# Minibinder changes against a LuxR-family transcriptional regulator from Pseudomonas

Target sequence: MSGKPLTPTELEILRWASEGKTVWEISQIRATSEATVKFHLRNIYGKLDVTNRVQAMNEASRQGLC

Starting minibinder: SSEELIRLLRRLYRVLEREPITDEVLSEAYRTLREIGSDYPDEAEEVISAAADFIHVGRRGFLEEADRLRRRAMRAVRAALRRLEAQQ

Co-folded model of the target and the binder:
């Protein structure tokens, strides 16, 4: 996973997370479950080579993704 | 590629049709879904949504609800396969 580009769906979810939206809020925006949002976040973390949300936000900022 | 996604979806379907719903079934479904979600999150969004719900509920032990979600996930996989195979 590490090094693979984020897809459009993953970029949207990452952007909302960087705006401080909760998993619940993101699930409402996407009309999906929290389980689905968490699944996407796990894949995003893998692509960014991080393990949690704080690390993901720092890495996204460093790469200019959000 | 479409061929790789079709192969992964067929593998997921074979896992989802197994009964009873065991930890092995849930683990195999999750691993296969991770491969799908890594490379094809946009193409397989409906499958991901349905299967993620099944795995979440199944891991918590709510087996009647998990069985309903299993069937929903199987329907999503069939629909995705029909769309992809029609493009070949």
């Amino acid at each position: 996973m590490s090094g693979k580009p984020l897809t459009p769906t993953e970029l949207e979810i990452l952007r909302w997370a960087s705006e401080g939206k909760t998993v619940w809020e993101i699930s409402q925006i996407r009309a999906t479950s929290e389980a689905t949002v968490k699944f996407h976040l796990r894949n995003i973390y893998g692509k960014l080579d991080v393990t949690n949300r704080v690390q993901a936000m720092n890495e996204a900022s460093r790469q200019g993704l959000c | 590629s479409s061929e790789e996604l079709i192969r992964l979806l067929r593998r997921l379907y074979r896992v989802l049709e197994r009964e009873p719903i065991t930890d092995e079934v849930l683990s195999e479904a999750y691993r296969t879904l991770r491969e799908i979600g890594s490379d094809y999150p946009d193409e397989a969004e409906e499958v991901i949504s349905a299967a993620a719900d099944f795995i979440h509920v199944g891991r918590r032990g709510f087996l009647e609800e998990a069985d309903r979600l299993r069937r929903r996930a199987m329907r999503a996989v069939r629909a995705a396969l029909r769309r992809l195979e029609a493009q070949q």

None of these binders was made or assayed, so every structure and binding effect here is a computed prediction.

## 1. V15I, S27D and L63N

The complex with the mutant bearing V15I, S27D and L63N was predicted to be about as tight as with the starting design, which remained the current lead. These binder positions lay in helices 1, 2 and 3 respectively, and none had a steady hold on the target before or after.

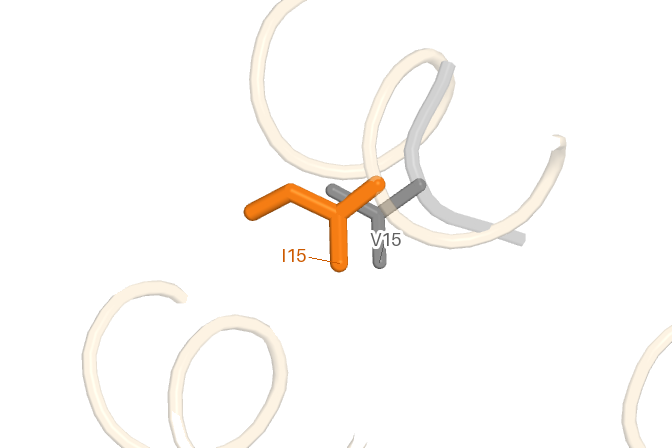
V15I, with no target residue near enough to draw; close-ups show old side chains in gray, new ones in orange and target residues in blue. The close-ups each come from a single predicted structure, whose polar contacts are dashed; the discussion ignores those that don't recur across predictions.

## 2. L33A and S49E

Our model estimated that L33A with S49E greatly diminished binding. In helix 2, L33 had rested against the target's F39, while S49 only grazed its T32 and T36. The mutant could not be placed reliably on the target. Trimming a hydrophobic contact and putting a long, charged side chain beside the threonines could each have contributed.

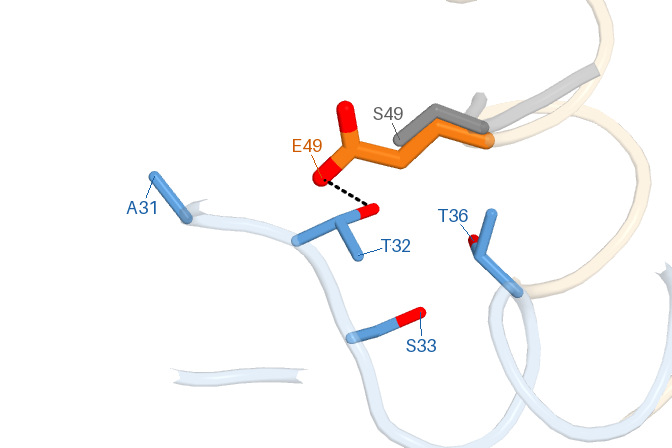
S49E beside target residues A31, T32, S33 and T36.

## 3. S49A and A52I

Predicted engagement of the target by the S49A/A52I mutant intensified, and it became the current lead. Position 49 lost its hydroxyl but still brushed the target's T32 and T36. One turn along helix 2, A52 had scarcely reached the target's A35, T36 and F39, whereas isoleucine lay firmly against them. Nonpolar side chains plausibly suited this patch of methyl groups and an aromatic ring, though neither change could be credited alone.

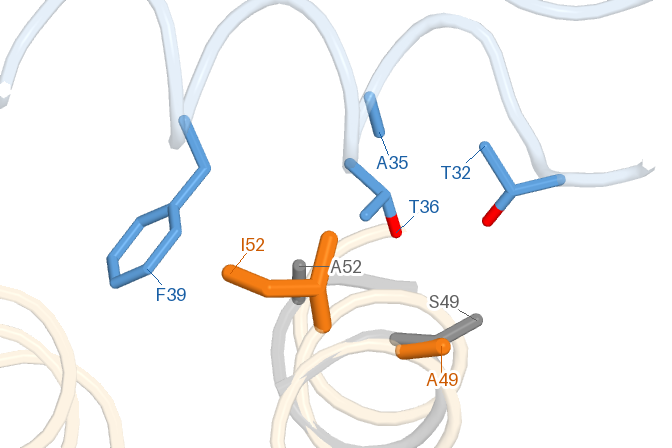
A52I and S49A facing target residues T32, A35, T36 and F39.

## 4. E43D, A49E and R78E

In terms of predicted binding, E43D, A49E and R78E made the binder inferior to the current lead. Positions 43 and 78 stayed clear of the target. E49 leaned on the target's T32 and hydrogen-bonded to it, but farther along the helix I52 lost the target's T36, D53 its bond to S33, and H56 its contact with A35. I suspect that accommodating the glutamate displaced this stretch, which would fit the earlier E49 mutant too.

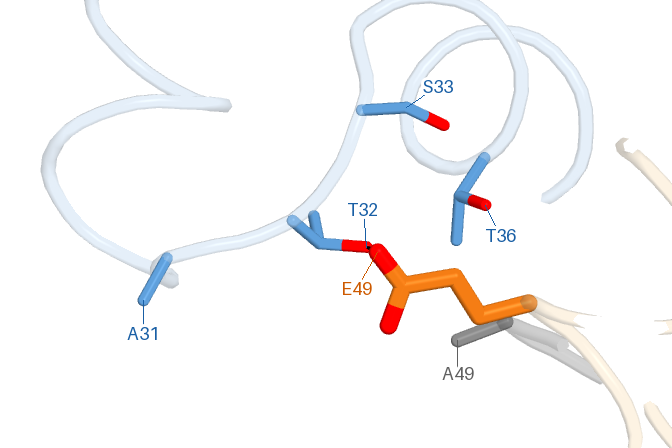
A49E beside target residues A31, T32, S33 and T36.

## 5. P41Q and D53M

P41Q with D53M was computed to be unfavorable for binding. In the current lead, P41 sat against the target's T7 and D53 hydrogen-bonded to its S33. The mutant docked differently: Q41 met the target's N52 and bonded to the backbone of R53, while M53 lay against its E19 and G20. Methionine could not reproduce the carboxylate's bond, which may have encouraged the move.

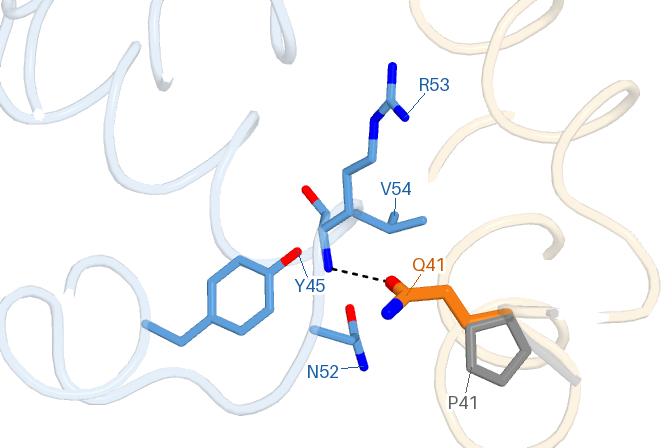
P41Q near target residues Y45, N52, R53 and V54, with the old binder laid onto the new pose.

## 6. D42S and I48Q

The complex bearing D42S and I48Q was likely far looser than with the current lead, and no dependable docking emerged. D42 had hydrogen-bonded to the target's T7 and T9, and I48 had nestled against its F39 and H40. Serine gave up reach and charge, while glutamine put a polar amide against those rings. Either could have been costly.

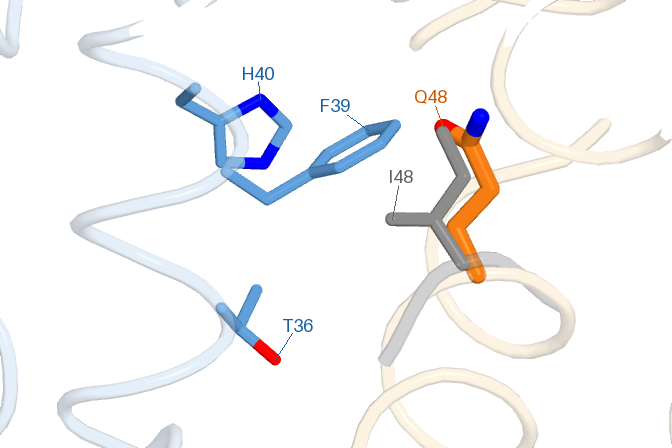
I48Q facing target residues T36, F39 and H40.

## 7. R34Y and D53S

Our model estimated that R34Y with D53S left binding about the same, so the current lead stood. R34 had lain along the target's F39 and R42 and hydrogen-bonded to N43, despite the like charge of R42. The mutant adopted another pose, with Y34 touching and bonding to the target's Q55, and S53 bonding to the backbone of its E19 rather than to S33. The tie therefore did not show that the original site tolerated these changes.

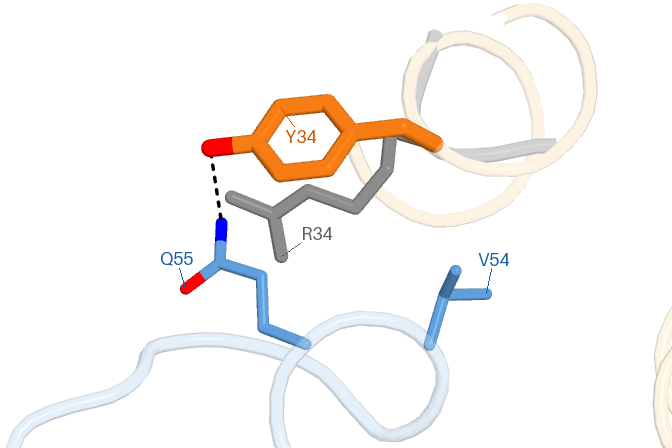
R34Y near target residues V54 and Q55, with the old binder laid onto the new pose.

## 8. Y30F, G37D and E45G

Predicted engagement by the Y30F/G37D/E45G mutant waned sharply, leaving its placement uncertain. Y30 had rested on the target's F39 and hydrogen-bonded to R42, a bond phenylalanine could not make. G37 had skimmed the target's E10, F39 and N43, so aspartate added bulk and negative charge near an acid. E45G removed a salt bridge to the target's R30 and a hydrogen bond to H40, and glycine may also have loosened the helix. These liabilities could not be separated.

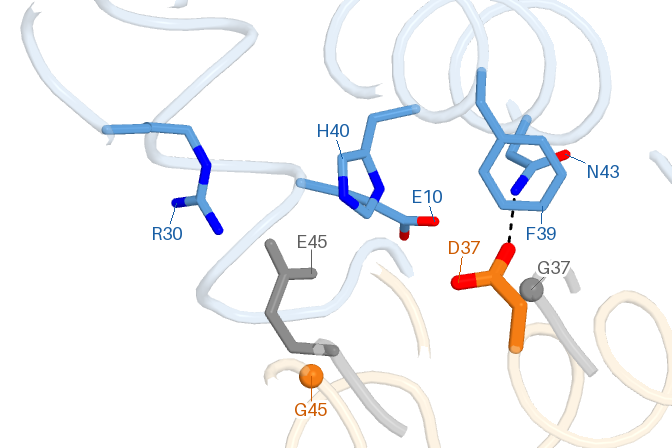
G37D and E45G among target residues E10, R30, F39, H40 and N43.

## 9. L33F and R34D

As a partner for the target, the L33F/R34D mutant was presumably far inferior to the current lead. Both original residues had pressed against the target's F39, and the mutant found no convincing binding mode. Aspartate might seem a better neighbor for the target's R42, but it lacked arginine's long aliphatic stem and probably its reach to N43. Phenylalanine may also have been too bulky for the leucine's place.

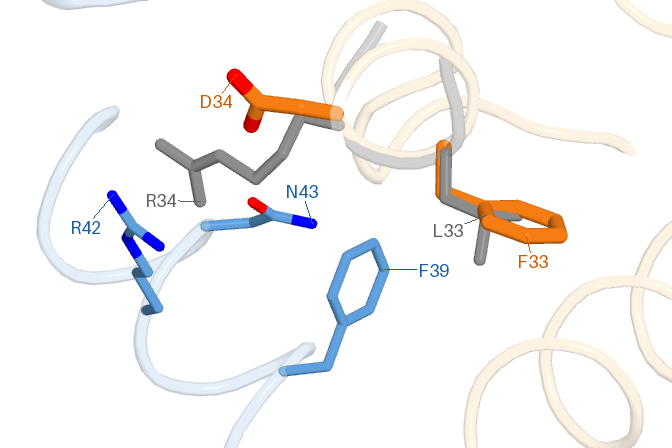
R34D and L33F near target residues F39, R42 and N43, with the mutant laid onto the earlier pose.

## 10. S38V and D53N

S38V with D53N was predicted to be strongly unfavorable for binding, with no trustworthy pose. S38 had made a backbone hydrogen bond with the target's K47, which valine could in principle keep, although its branching might crowd that spot. Asparagine kept the size of D53 but lost its charge, possibly weakening the bond to the target's S33.

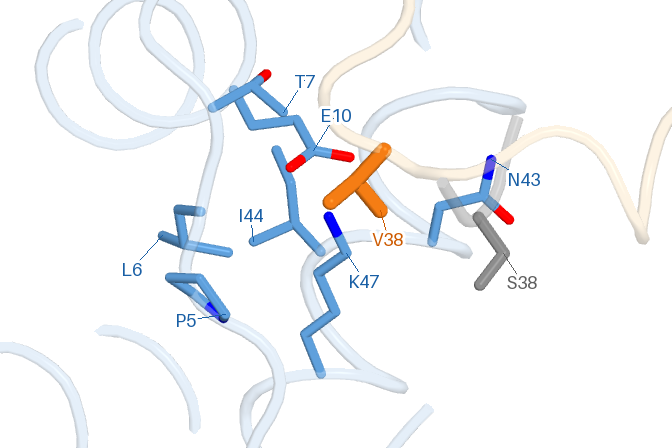
S38V near target residues T7, E10, N43 and K47, with the mutant laid onto the earlier pose.

## 11. G58A and A80L

The complex bearing G58A and A80L was likely tighter than with the current lead, and both changes were carried forward. Neither position, in helix 2 and helix 3 respectively, touched the target steadily before or after, so the contacts did not explain the gain. Alanine favors helices more than glycine, and leucine might have improved internal packing, but that was conjecture.

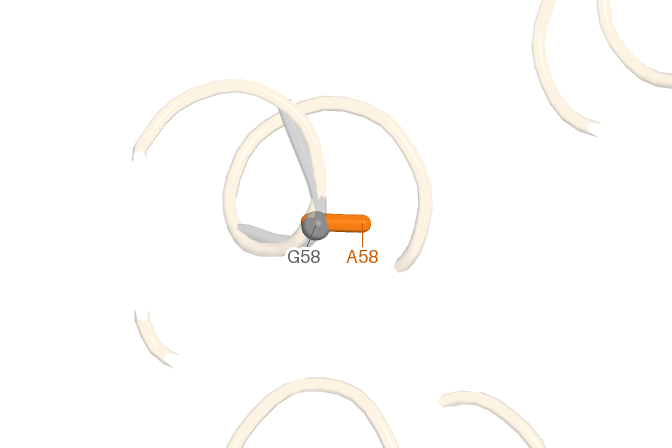
G58A, with no target residue close enough to be drawn.

## 12. D39E, E45S and I52A

Our model estimated that D39E, E45S and I52A greatly diminished binding. E39 preserved the salt bridge that D39 had made with the target's K4. S45, shorter and uncharged, lost the links to the target's R30 and H40, and A52 only brushed A35 and T36, no longer reaching F39. Losing the buried or paired charge interactions of E45 was a plausible cause, though it was not isolated.

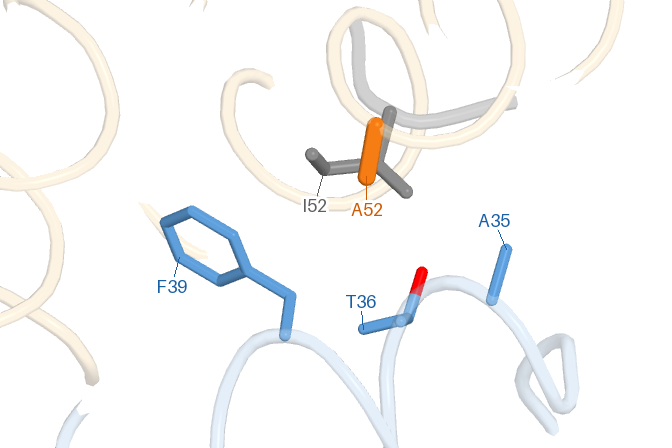
I52A facing target residues A35, T36 and F39.

## 13. E45Y and H56W

Modelled engagement by the E45Y/H56W mutant fell steeply. W56 lay against the target's A35 much as histidine had. Y45 hydrogen-bonded to the backbone of the target's R30, but the salt bridge and the bond to H40 were gone. Even relief of the like-charge approach between binder R34 and target R42 did not compensate. This again suggested a need for a carboxylate at 45.

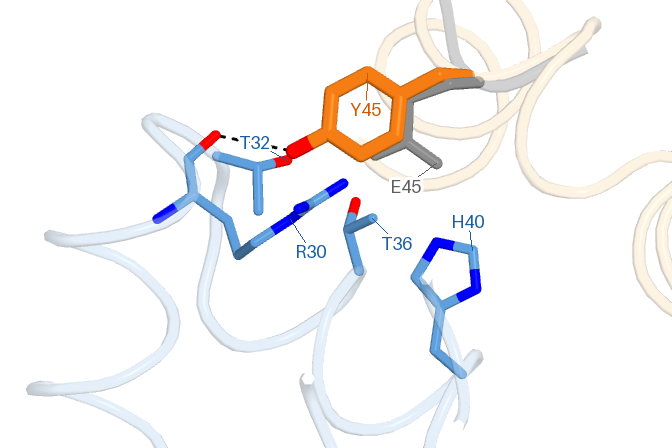
E45Y near target residues R30, T32, T36 and H40.

## 14. D39T, P41Y and D42Y

For binding, D39T, P41Y and D42Y presumably left the binder far behind the current lead, and its position on the target was unresolved. Threonine could not replace the salt bridge from D39 to the target's K4. The tyrosines put large rings where P41 had met the target's T7 and D42 had bonded to the side chain and backbone of T9. Lost polar pairing and crowding were both plausible.

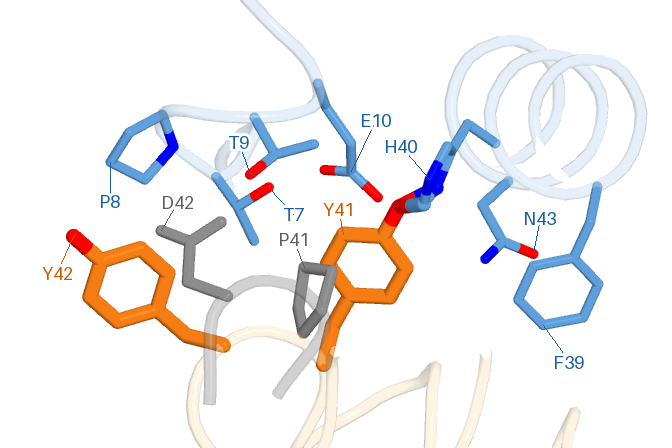
P41Y and D42Y near target residues T7, P8, T9 and E10.

## 15. S27D and L63N

S27D with L63N was predicted to be neutral for binding, and neither was kept. As in the first mutant, both positions stayed out of steady contact, so the added charge and polarity had no evident partner on the target.

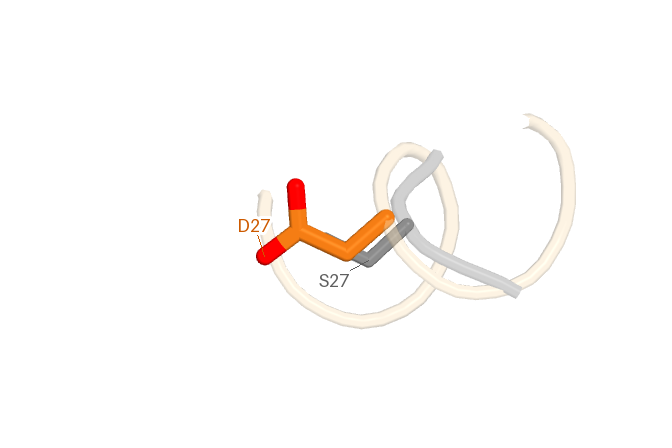
S27D, with no target residue close enough to be drawn.

## 16. E28R and L63N

The complex bearing E28R and L63N was likely no different in strength from that of the current lead, which was retained. Position 28 in helix 2 engaged the target as neither glutamate nor arginine, and position 63 again stayed clear. That may be why a full charge reversal was tolerated.

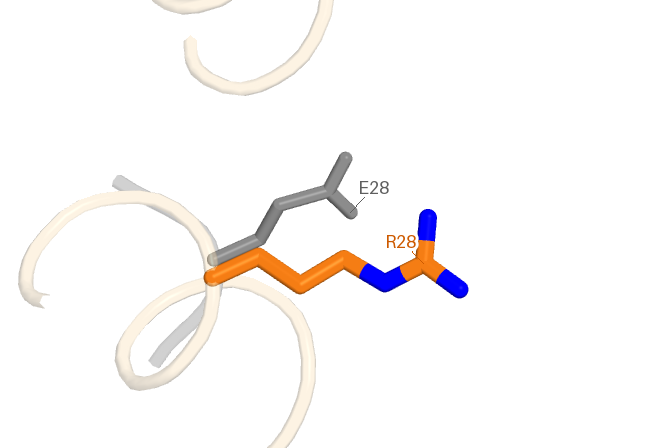
E28R, with no target residue close enough to be drawn.

## 17. E28R, P41G and I52A

Our model estimated that E28R, P41G and I52A boosted binding, making this mutant the current lead. R28 stayed off the target, G41 gave up proline's contact with the target's T7, and A52 only grazed A35, T36 and F39. Binder R34 also stopped lying against target R42. However, D42 gained a hydrogen bond to the target's T7 and a close contact with P8. Removing the rigid proline may have let its neighbor settle in, although P41G was never tried alone. Evidently isoleucine at 52 was dispensable here.

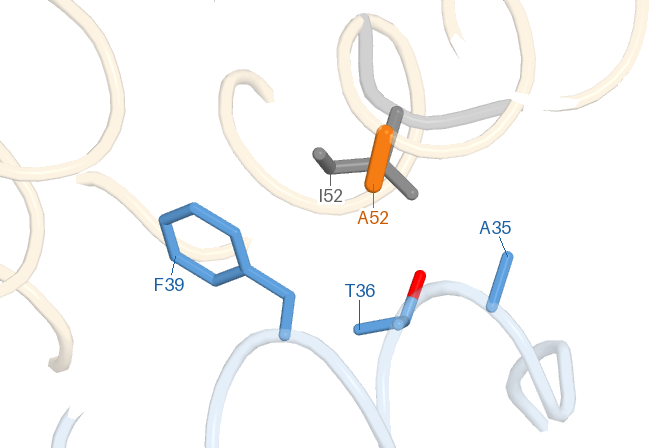
I52A beside target residues A35, T36 and F39.

## The final design

This last lead was the best overall, with a confidently modelled interface and far better predicted binding than the start. It carried E28R, P41G, S49A, G58A and A80L, with position 52 back to alanine.

Final sequence: SSEELIRLLRRLYRVLEREPITDEVLSRAYRTLREIGSDYGDEAEEVIAAAADFIHVARRGFLEEADRLRRRAMRAVRALLRRLEAQQ

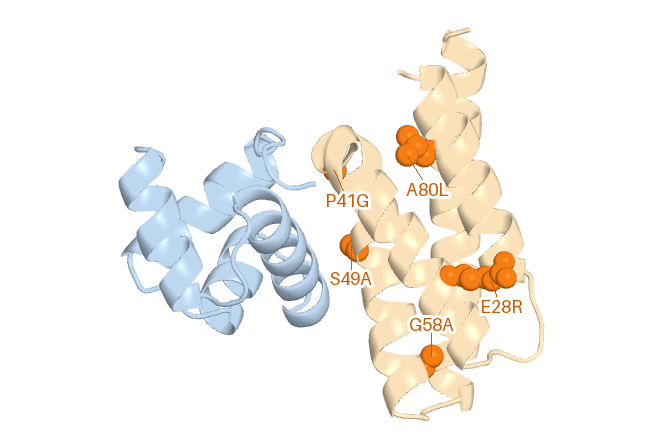
The whole final complex, with the target pale blue, the binder pale orange and side chains that differ from the start as orange spheres.

## What this target wants from a binder

The predictions favored an interface carried by binder helix 2, centered on the target's F39. Y30, L33, the stem of R34 and I48 surrounded that ring, with I48 also meeting H40 and R34 bonding to N43. They favored keeping an aromatic residue at 30, medium-sized aliphatic ones at 33 and 48, and a long side chain at 34.

Around this core, the models favored acidic binder residues: D39 for the target's K4, D42 for T7 and T9, E45 for R30 and H40, and D53 for S33. Every mutant lacking E45 fared far worse, and every replacement of D53 came with a shifted or uncertain pose. Binder S38 added bonds to the target's K4 and K47, and H56 covered its A35.

Small residues suited binder positions 37, 38, 41 and 49, while 52 accepted alanine or isoleucine. The predictions argued against glutamate at 49, large rings at 41 and 42, and trading the interface carboxylates for neutral groups. Because the changes always came in combination, these preferences remain inferences rather than single-residue effects.